The target was a CFEM domain-containing protein from Sordariaceae, possibly a single domain of it.

Target sequence: MKSLLTLLTLAAGLVAAQDLSEIPACAQPCIVDAVSSATTCSLSDYKCWCTAENEPAIVQAGTACVVANCGTDVAVNEVLPAVETFCEEVNAS

Starting nanobody (VHH), numbered sequentially along the chain: EVQLVESGGGLVQPGGSLRLSCAASGFSFRFFNMYWVRQAPGKGLEWVSEISASDGSTKYADSVEGRFTISRDNAKNTLYLQMNSLRPEDTAVYYCAKTLLPFGGLDGGNYSRGQGTLVTVSS

Here is the predicted structure of the unmutated complex.
Amino acid sequence: MKSLLTLLTLAAGLVAAQDLSEIPACAQPCIVDAVSSATTCSLSDYKCWCTAENEPAIVQAGTACVVANCGTDVAVNEVLPAVETFCEEVNAS
Amino acid sequence: EVQLVESGGGLVQPGGSLRLSCAASGFSFRFFNMYWVRQAPGKGLEWVSEISASDGSTKYADSVEGRFTISRDNAKNTLYLQMNSLRPEDTAVYYCAKTLLPFGGLDGGNYSRGQGTLVTVSS
Repeated sequence: MKSLLTLLTLAAGLVAAQDLSEIPACAQPCIVDAVSSATTCSLSDYKCWCTAENEPAIVQAGTACVVANCGTDVAVNEVLPAVETFCEEVNAS
Repeated sequence: EVQLVESGGGLVQPGGSLRLSCAASGFSFRFFNMYWVRQAPGKGLEWVSEISASDGSTKYADSVEGRFTISRDNAKNTLYLQMNSLRPEDTAVYYCAKTLLPFGGLDGGNYSRGQGTLVTVSS
């Protein structure tokens, strides 16, 4: 039996509160630091992070840290797509 | 996989115009600085132009400034080069390029480029 928390649509698209858990763990502290350094967003305001202005600024500010913590392949092929998916979901809610 | 596919090259007389396109897929295009580079017959690769992912600002080699215009359409994952007032010395294979990292430069590492599109400027 899958989890019952929001299981009503889990296989068809679980709608849960947004958090960073789907972004590789090695990148998560880098993203939080990039939000603080590159934006005026509060760390709980994901809609602020994911604006057309802020998302690229966060990616730019965080890339060196993510490469150092995750390696280049993970940074480009896993972290960056996960960030895009995260912001797509944030902006759709 | 990263794909960059150039098109729009051809034979053109001096003073003519061409518009090159580069269709991109397999990466998060909007976060990458994009470039046009070219290789004239018997010569090395020459940087031609770049467009910033962060603010859309553009830069050009002195030999093409005022004649060429780089642009991008992030919704279509496409890079363009409008080439006006073409000269015989613009004859080359033109490549679009992306760097390995988001917002990266060509000078710090590997880059991907397509197969190129041939521009021939001749009377």

All complexes were modelled, and every binding outcome was predicted from those models rather than measured.

The first variant carried S28T+F31L in the binder's CDR1. S28 had rested against target L80 and hydrogen-bonded to E84, while F31 had spanned target E55, P56, V59, L80 and E84. Together the swaps lowered predicted affinity, so the starting nanobody remained the working design. T28 kept the hydrogen bond but left L80, L31 no longer reached L80 or E84, and binder R30 lost its salt bridge to E84. New contacts with target A57 and V76 apparently did not compensate, although this variant could not separate the effects of the swaps.

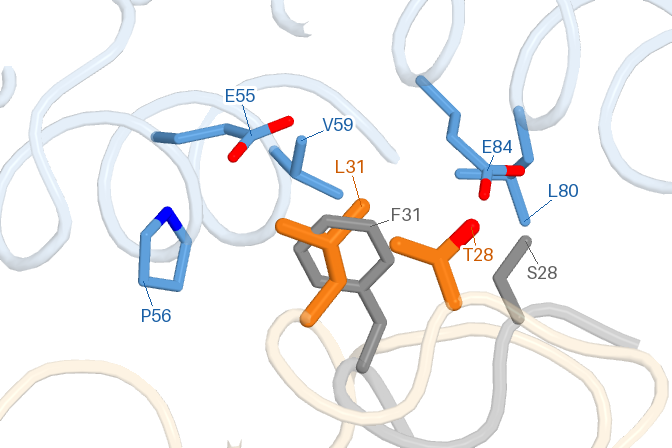
S28T+F31L near target E55, P56, V59, L80 and E84, with old side chains in gray, new ones in orange and target residues in blue. These views use one predicted model apiece and draw its polar contacts as dashes; the description keeps to bonds found in a majority of the models.

S28N placed an amide where the binder's serine had met target L80 and E84. This variant's affinity was estimated to be far lower than that of the working design. No reliable binding arrangement emerged, so it could only be inferred that the longer side chain fitted poorly beside E84.

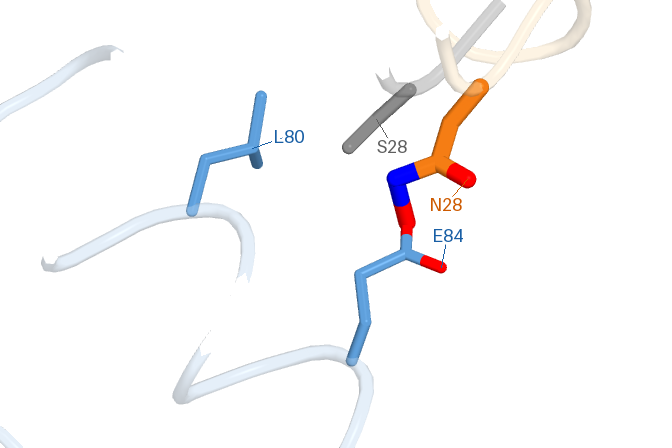
S28N beside target L80 and E84.

The binder was next changed by S28T alone, which kept the hydroxyl and added a methyl group to the residue touching target L80 and E84. What followed for predicted binding was severe impairment. The nanobody could not be placed with confidence, suggesting that in the starting sequence this site had little tolerance for a branched side chain.

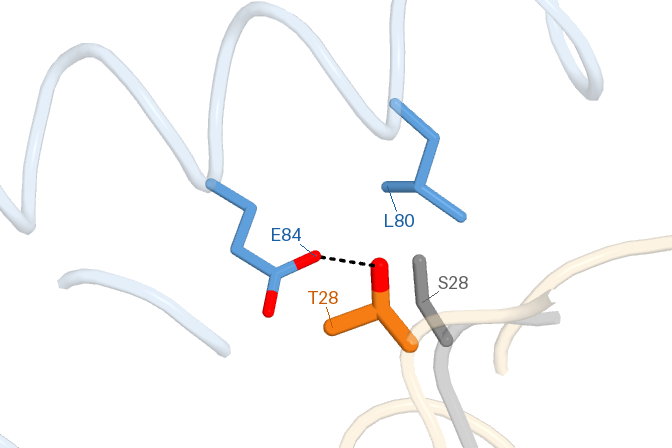
S28T beside target L80 and E84.

F32L exchanged the CDR1 ring that lay against target L80 for a smaller aliphatic group. With F32L in place, the binder was predicted to bind much worse. The complex was too uncertain to show new contacts, but hydrophobicity alone seemed insufficient here, and the ring's size or flat face may have mattered.

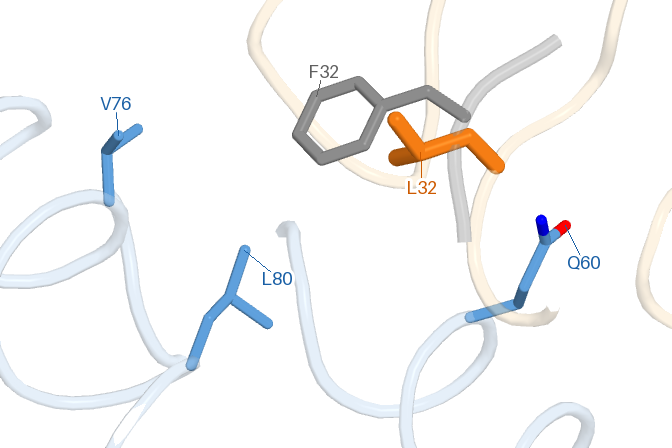
F32L with target Q60, V76 and L80.

R30Q removed the positive charge through which CDR1 had formed salt bridges with target E55 and E84. With this swap made, recognition of the target was expected to deteriorate sharply. No dependable pose was found. Glutamine can donate hydrogen bonds, but it probably could not replace arginine's reach and its attraction to the glutamates.

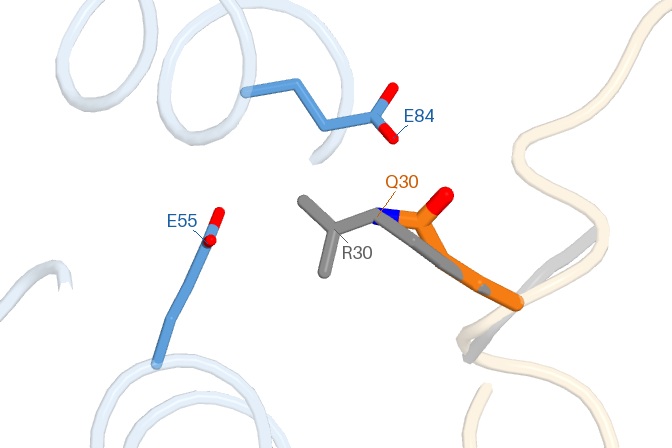
R30Q near target E55 and E84, with the variant laid onto the earlier design's pose.

P102T replaced the CDR3 proline that sat against target V59. The computed affinity conferred by P102T trailed that of the working design by a wide margin. The binding mode was left unresolved. Because proline restricts the backbone, the swap may have loosened the loop as well as putting a hydroxyl against a nonpolar surface.

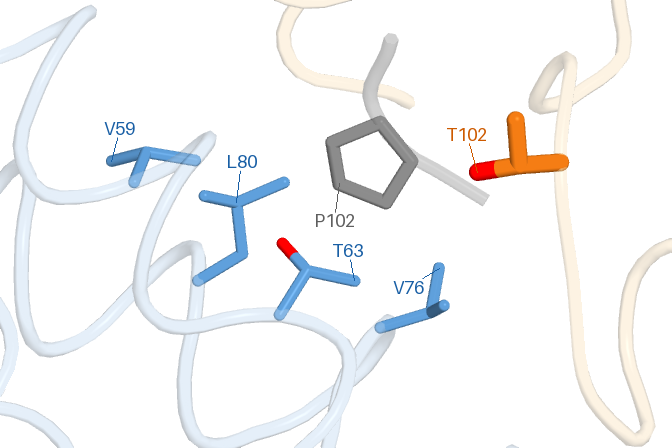
P102T among target V59, T63, V76 and L80, with the variant laid onto the earlier design's pose.

F103M substituted a flexible chain for the CDR3 ring that covered target P56, V59 and Q60. Its effect on this binder was to lower predicted affinity. M103 touched the same target residues, and binder P102 additionally reached target L80, so the contacts did not explain the decline.

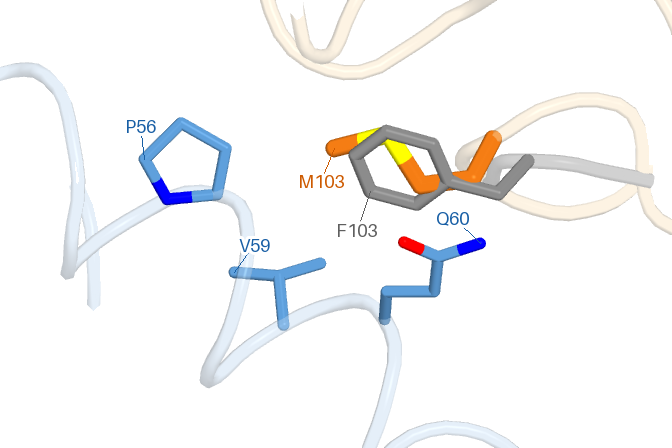
F103M against target P56, V59 and Q60.

F103G removed altogether the side chain that had lain across target P56, V59 and Q60. The variant's affinity was estimated to be close to that of the working design, which was retained. G103 made no lasting contact, and binder S28 and L100 slipped off target L80 and T72, respectively. However, target Q60 gained hydrogen bonds to binder N33 and the F31 backbone, and binder S54 met target A57. Removing the ring plausibly opened Q60 to polar partners, offsetting the lost packing.

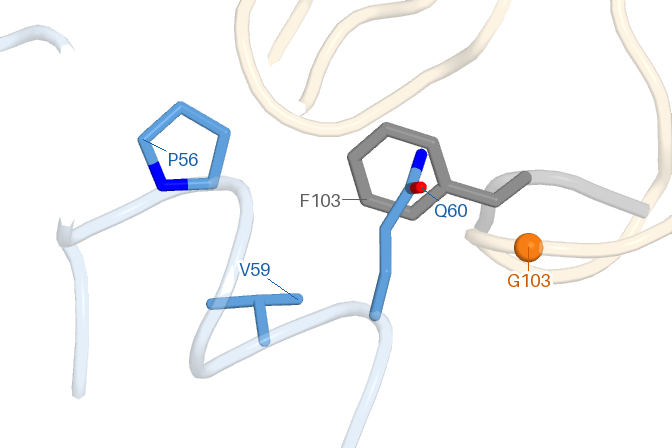
F103G with target P56, V59 and Q60.

G109D changed a CDR3 glycine that had no persistent contact with the target. Predicted binding was enhanced, and the variant became the working design. D109 also stayed off the target, leaving the gain unexplained by contacts. An effect on loop flexibility or overall charge was possible.

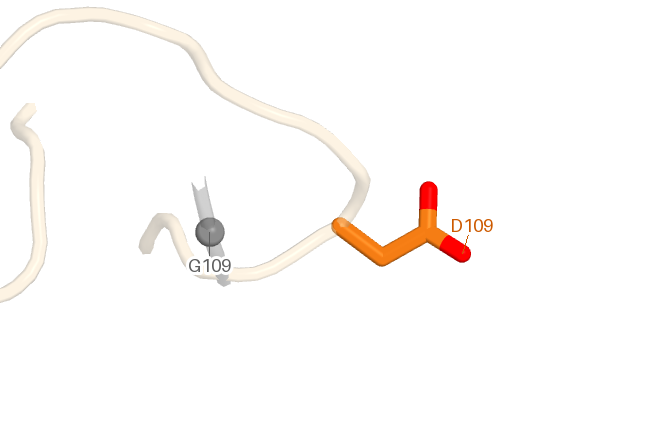
G109D, with the old binder laid onto the new pose and no target residue near enough to be drawn.

F103D+Y111F was then made in CDR3, where F103 had touched target P56, V59 and Q60 and Y111 had made no stable contact. With both swaps in place, the binder was predicted to bind better, and they joined G109D in the working design. D103 lay against target T63, F111 remained outside the interface, and binder S28 left target L80. As with glycine at 103, binder N33 and the F31 backbone hydrogen-bonded to target Q60, and binder S54 reached target A57. Aspartate may have uncovered Q60 while keeping a contact of its own, but neither swap was tested alone, so the gain belonged to the pair.

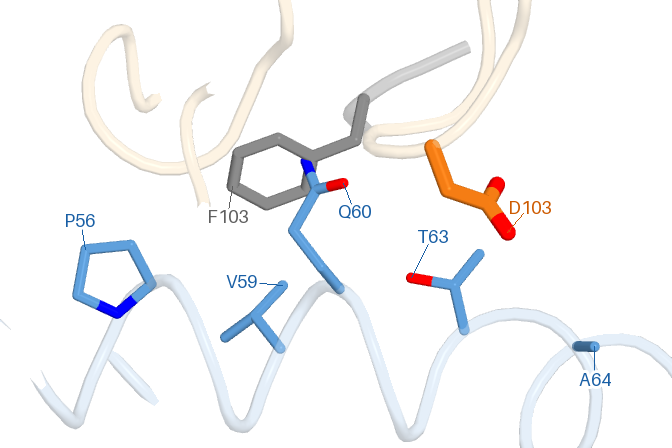
F103D with target P56, V59, Q60, T63 and A64.

L100F put an aromatic ring in place of the CDR3 leucine that leaned on target T72. Recognition of the target was expected to continue essentially unaltered, and the swap was not carried forward. F100 kept T72 and extended to target V76, suggesting that this site had room for more bulk but offered little return for it.

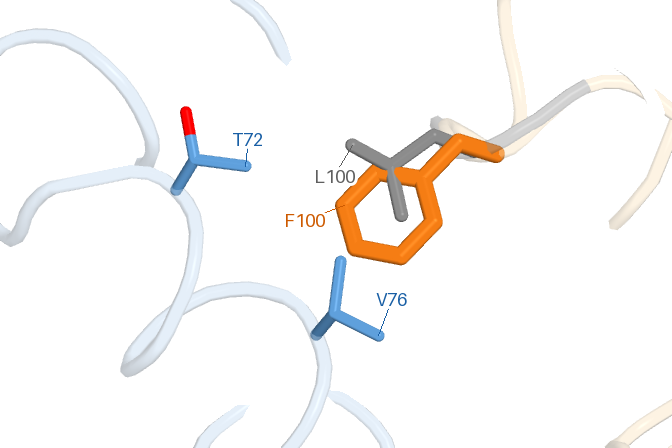
L100F beside target T72 and V76.

N33P replaced the CDR1 asparagine that hydrogen-bonded to target Q60. The modelled affinity conferred by N33P fell short of that of the working design. P33 had no sustained target contact, and Q60 also lost its bond to the binder's F31 backbone and its packing with S54, although F31 gained target V83. Proline lacks the side-chain amide and may also have bent the adjacent backbone, disturbing the wider arrangement around Q60.

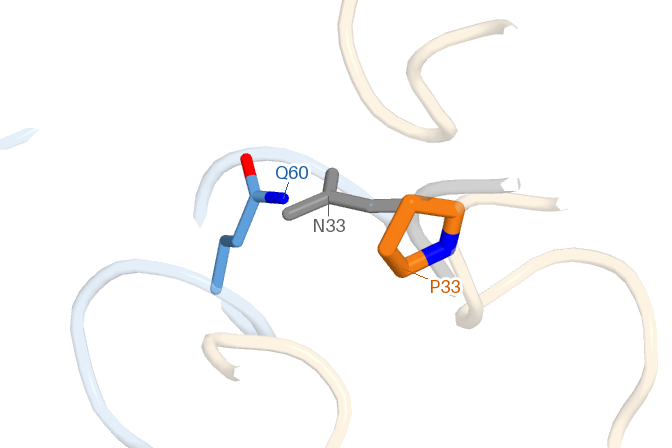
N33P near target Q60.

S28T was applied to the working design, in which S28 touched target E84 and hydrogen-bonded to it. Here the swap raised predicted affinity and was carried forward. T28 preserved both interactions, while binder F31 gained target V83 and binder L100 gained target V76. In exchange, binder R30 lost its salt bridge to target E84, F31 left target P56, and N33 lost its hydrogen bond to target Q60. The same swap had been strongly unfavorable in the starting nanobody, so its effect depended on the intervening CDR3 swaps. Position 28 had since moved off target L80, which perhaps left space for the methyl group.

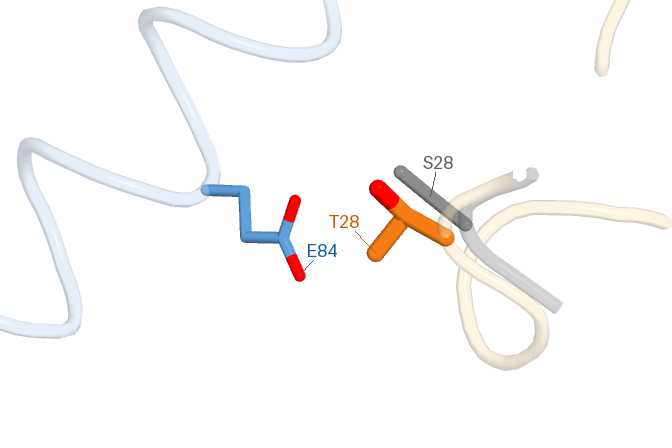
S28T beside target E84.

S54V made a nonpolar residue of the CDR2 serine that contacted target A57 and Q60. Affinity was estimated to be about that of the working design, which kept its serine. V54 had the same partners, and target Q60 regained its hydrogen bond with binder N33 while losing contact with binder A53. These changes may have balanced out.

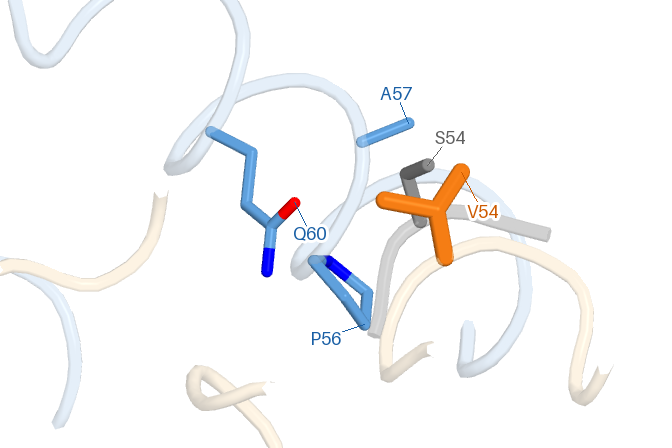
S54V with target P56, A57 and Q60.

The binder's CDR1 was changed by R30Y+N33Q. R30 had formed a salt bridge with target E55, whereas N33 had only grazed target Q60. The predicted consequence for binding was a large impairment. Y30 lay against E55 and hydrogen-bonded to it, Q33 remained marginal, and binder A53 and S54 both came away from Q60. Loss of the charge pair was a likely contributor, consistent with R30Q, but a role for N33Q could not be excluded.

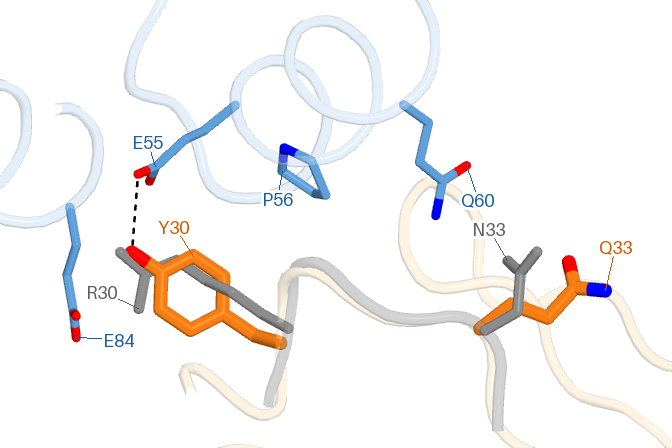
R30Y+N33Q with target E55, P56, Q60 and E84.

L101W enlarged the CDR3 leucine that rested on target T63 and V67. With tryptophan in place, the binder was computed to bind far worse. W101 kept those partners and added target T72 and V76, but binder F31, A53 and L100 lost target V83, Q60 and V76, respectively. The indole probably won its own contacts by crowding its neighbor and shifting the nanobody's fit.

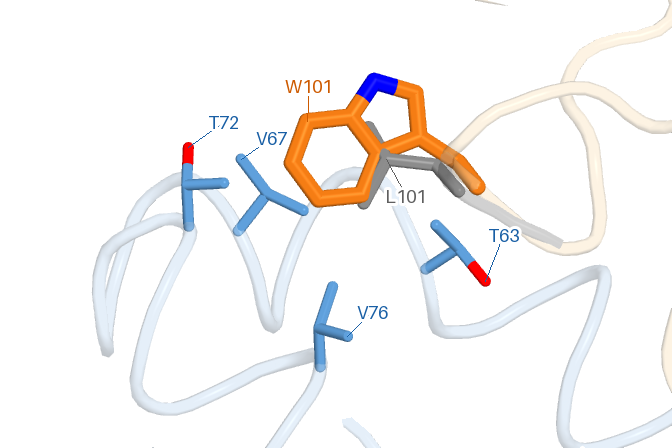
L101W among target T63, V67, T72 and V76.

The best design overall carried S28T+F103D+G109D+Y111F. It was predicted to bind far better than the starting nanobody, and its interface was modelled with confidence.

Final sequence: EVQLVESGGGLVQPGGSLRLSCAASGFTFRFFNMYWVRQAPGKGLEWVSEISASDGSTKYADSVEGRFTISRDNAKNTLYLQMNSLRPEDTAVYYCAKTLLPDGGLDGDNFSRGQGTLVTVSS

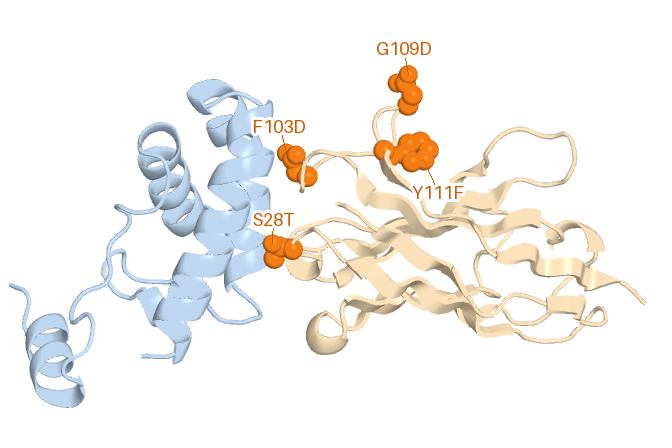
The final complex, with the target in pale blue, the binder in pale orange and the side chains changed by S28T+F103D+G109D+Y111F as orange spheres.

The predictions favored a binder that covered this mostly helical surface with hydrophobic residues and supplied polar partners for target E55, Q60 and E84. In CDR1, that meant a positively charged R30 facing target E55, an aromatic F32 on target L80, and a small hydroxyl residue at 28 bonding to target E84, with threonine preferred only after the CDR3 swaps. Binder F31 spread across target E55, V59, L80, V83 and E84, although its ring was never tested in isolation. In CDR3, the predictions favored a rigid P102 on target V59 and L80 and a moderately sized L101 on target T63 and V67. They also favored D109 and the pairing of D103 with F111, in a design where the F31 and P102 backbones hydrogen-bonded to target Q60. Binder positions 54 and 100 accepted larger nonpolar residues without clear benefit. The changes to avoid, by these predictions, were asparagine at 28, loss of the charge at 30 or the ring at 32, proline at 33, tryptophan at 101, threonine at 102 and methionine at 103.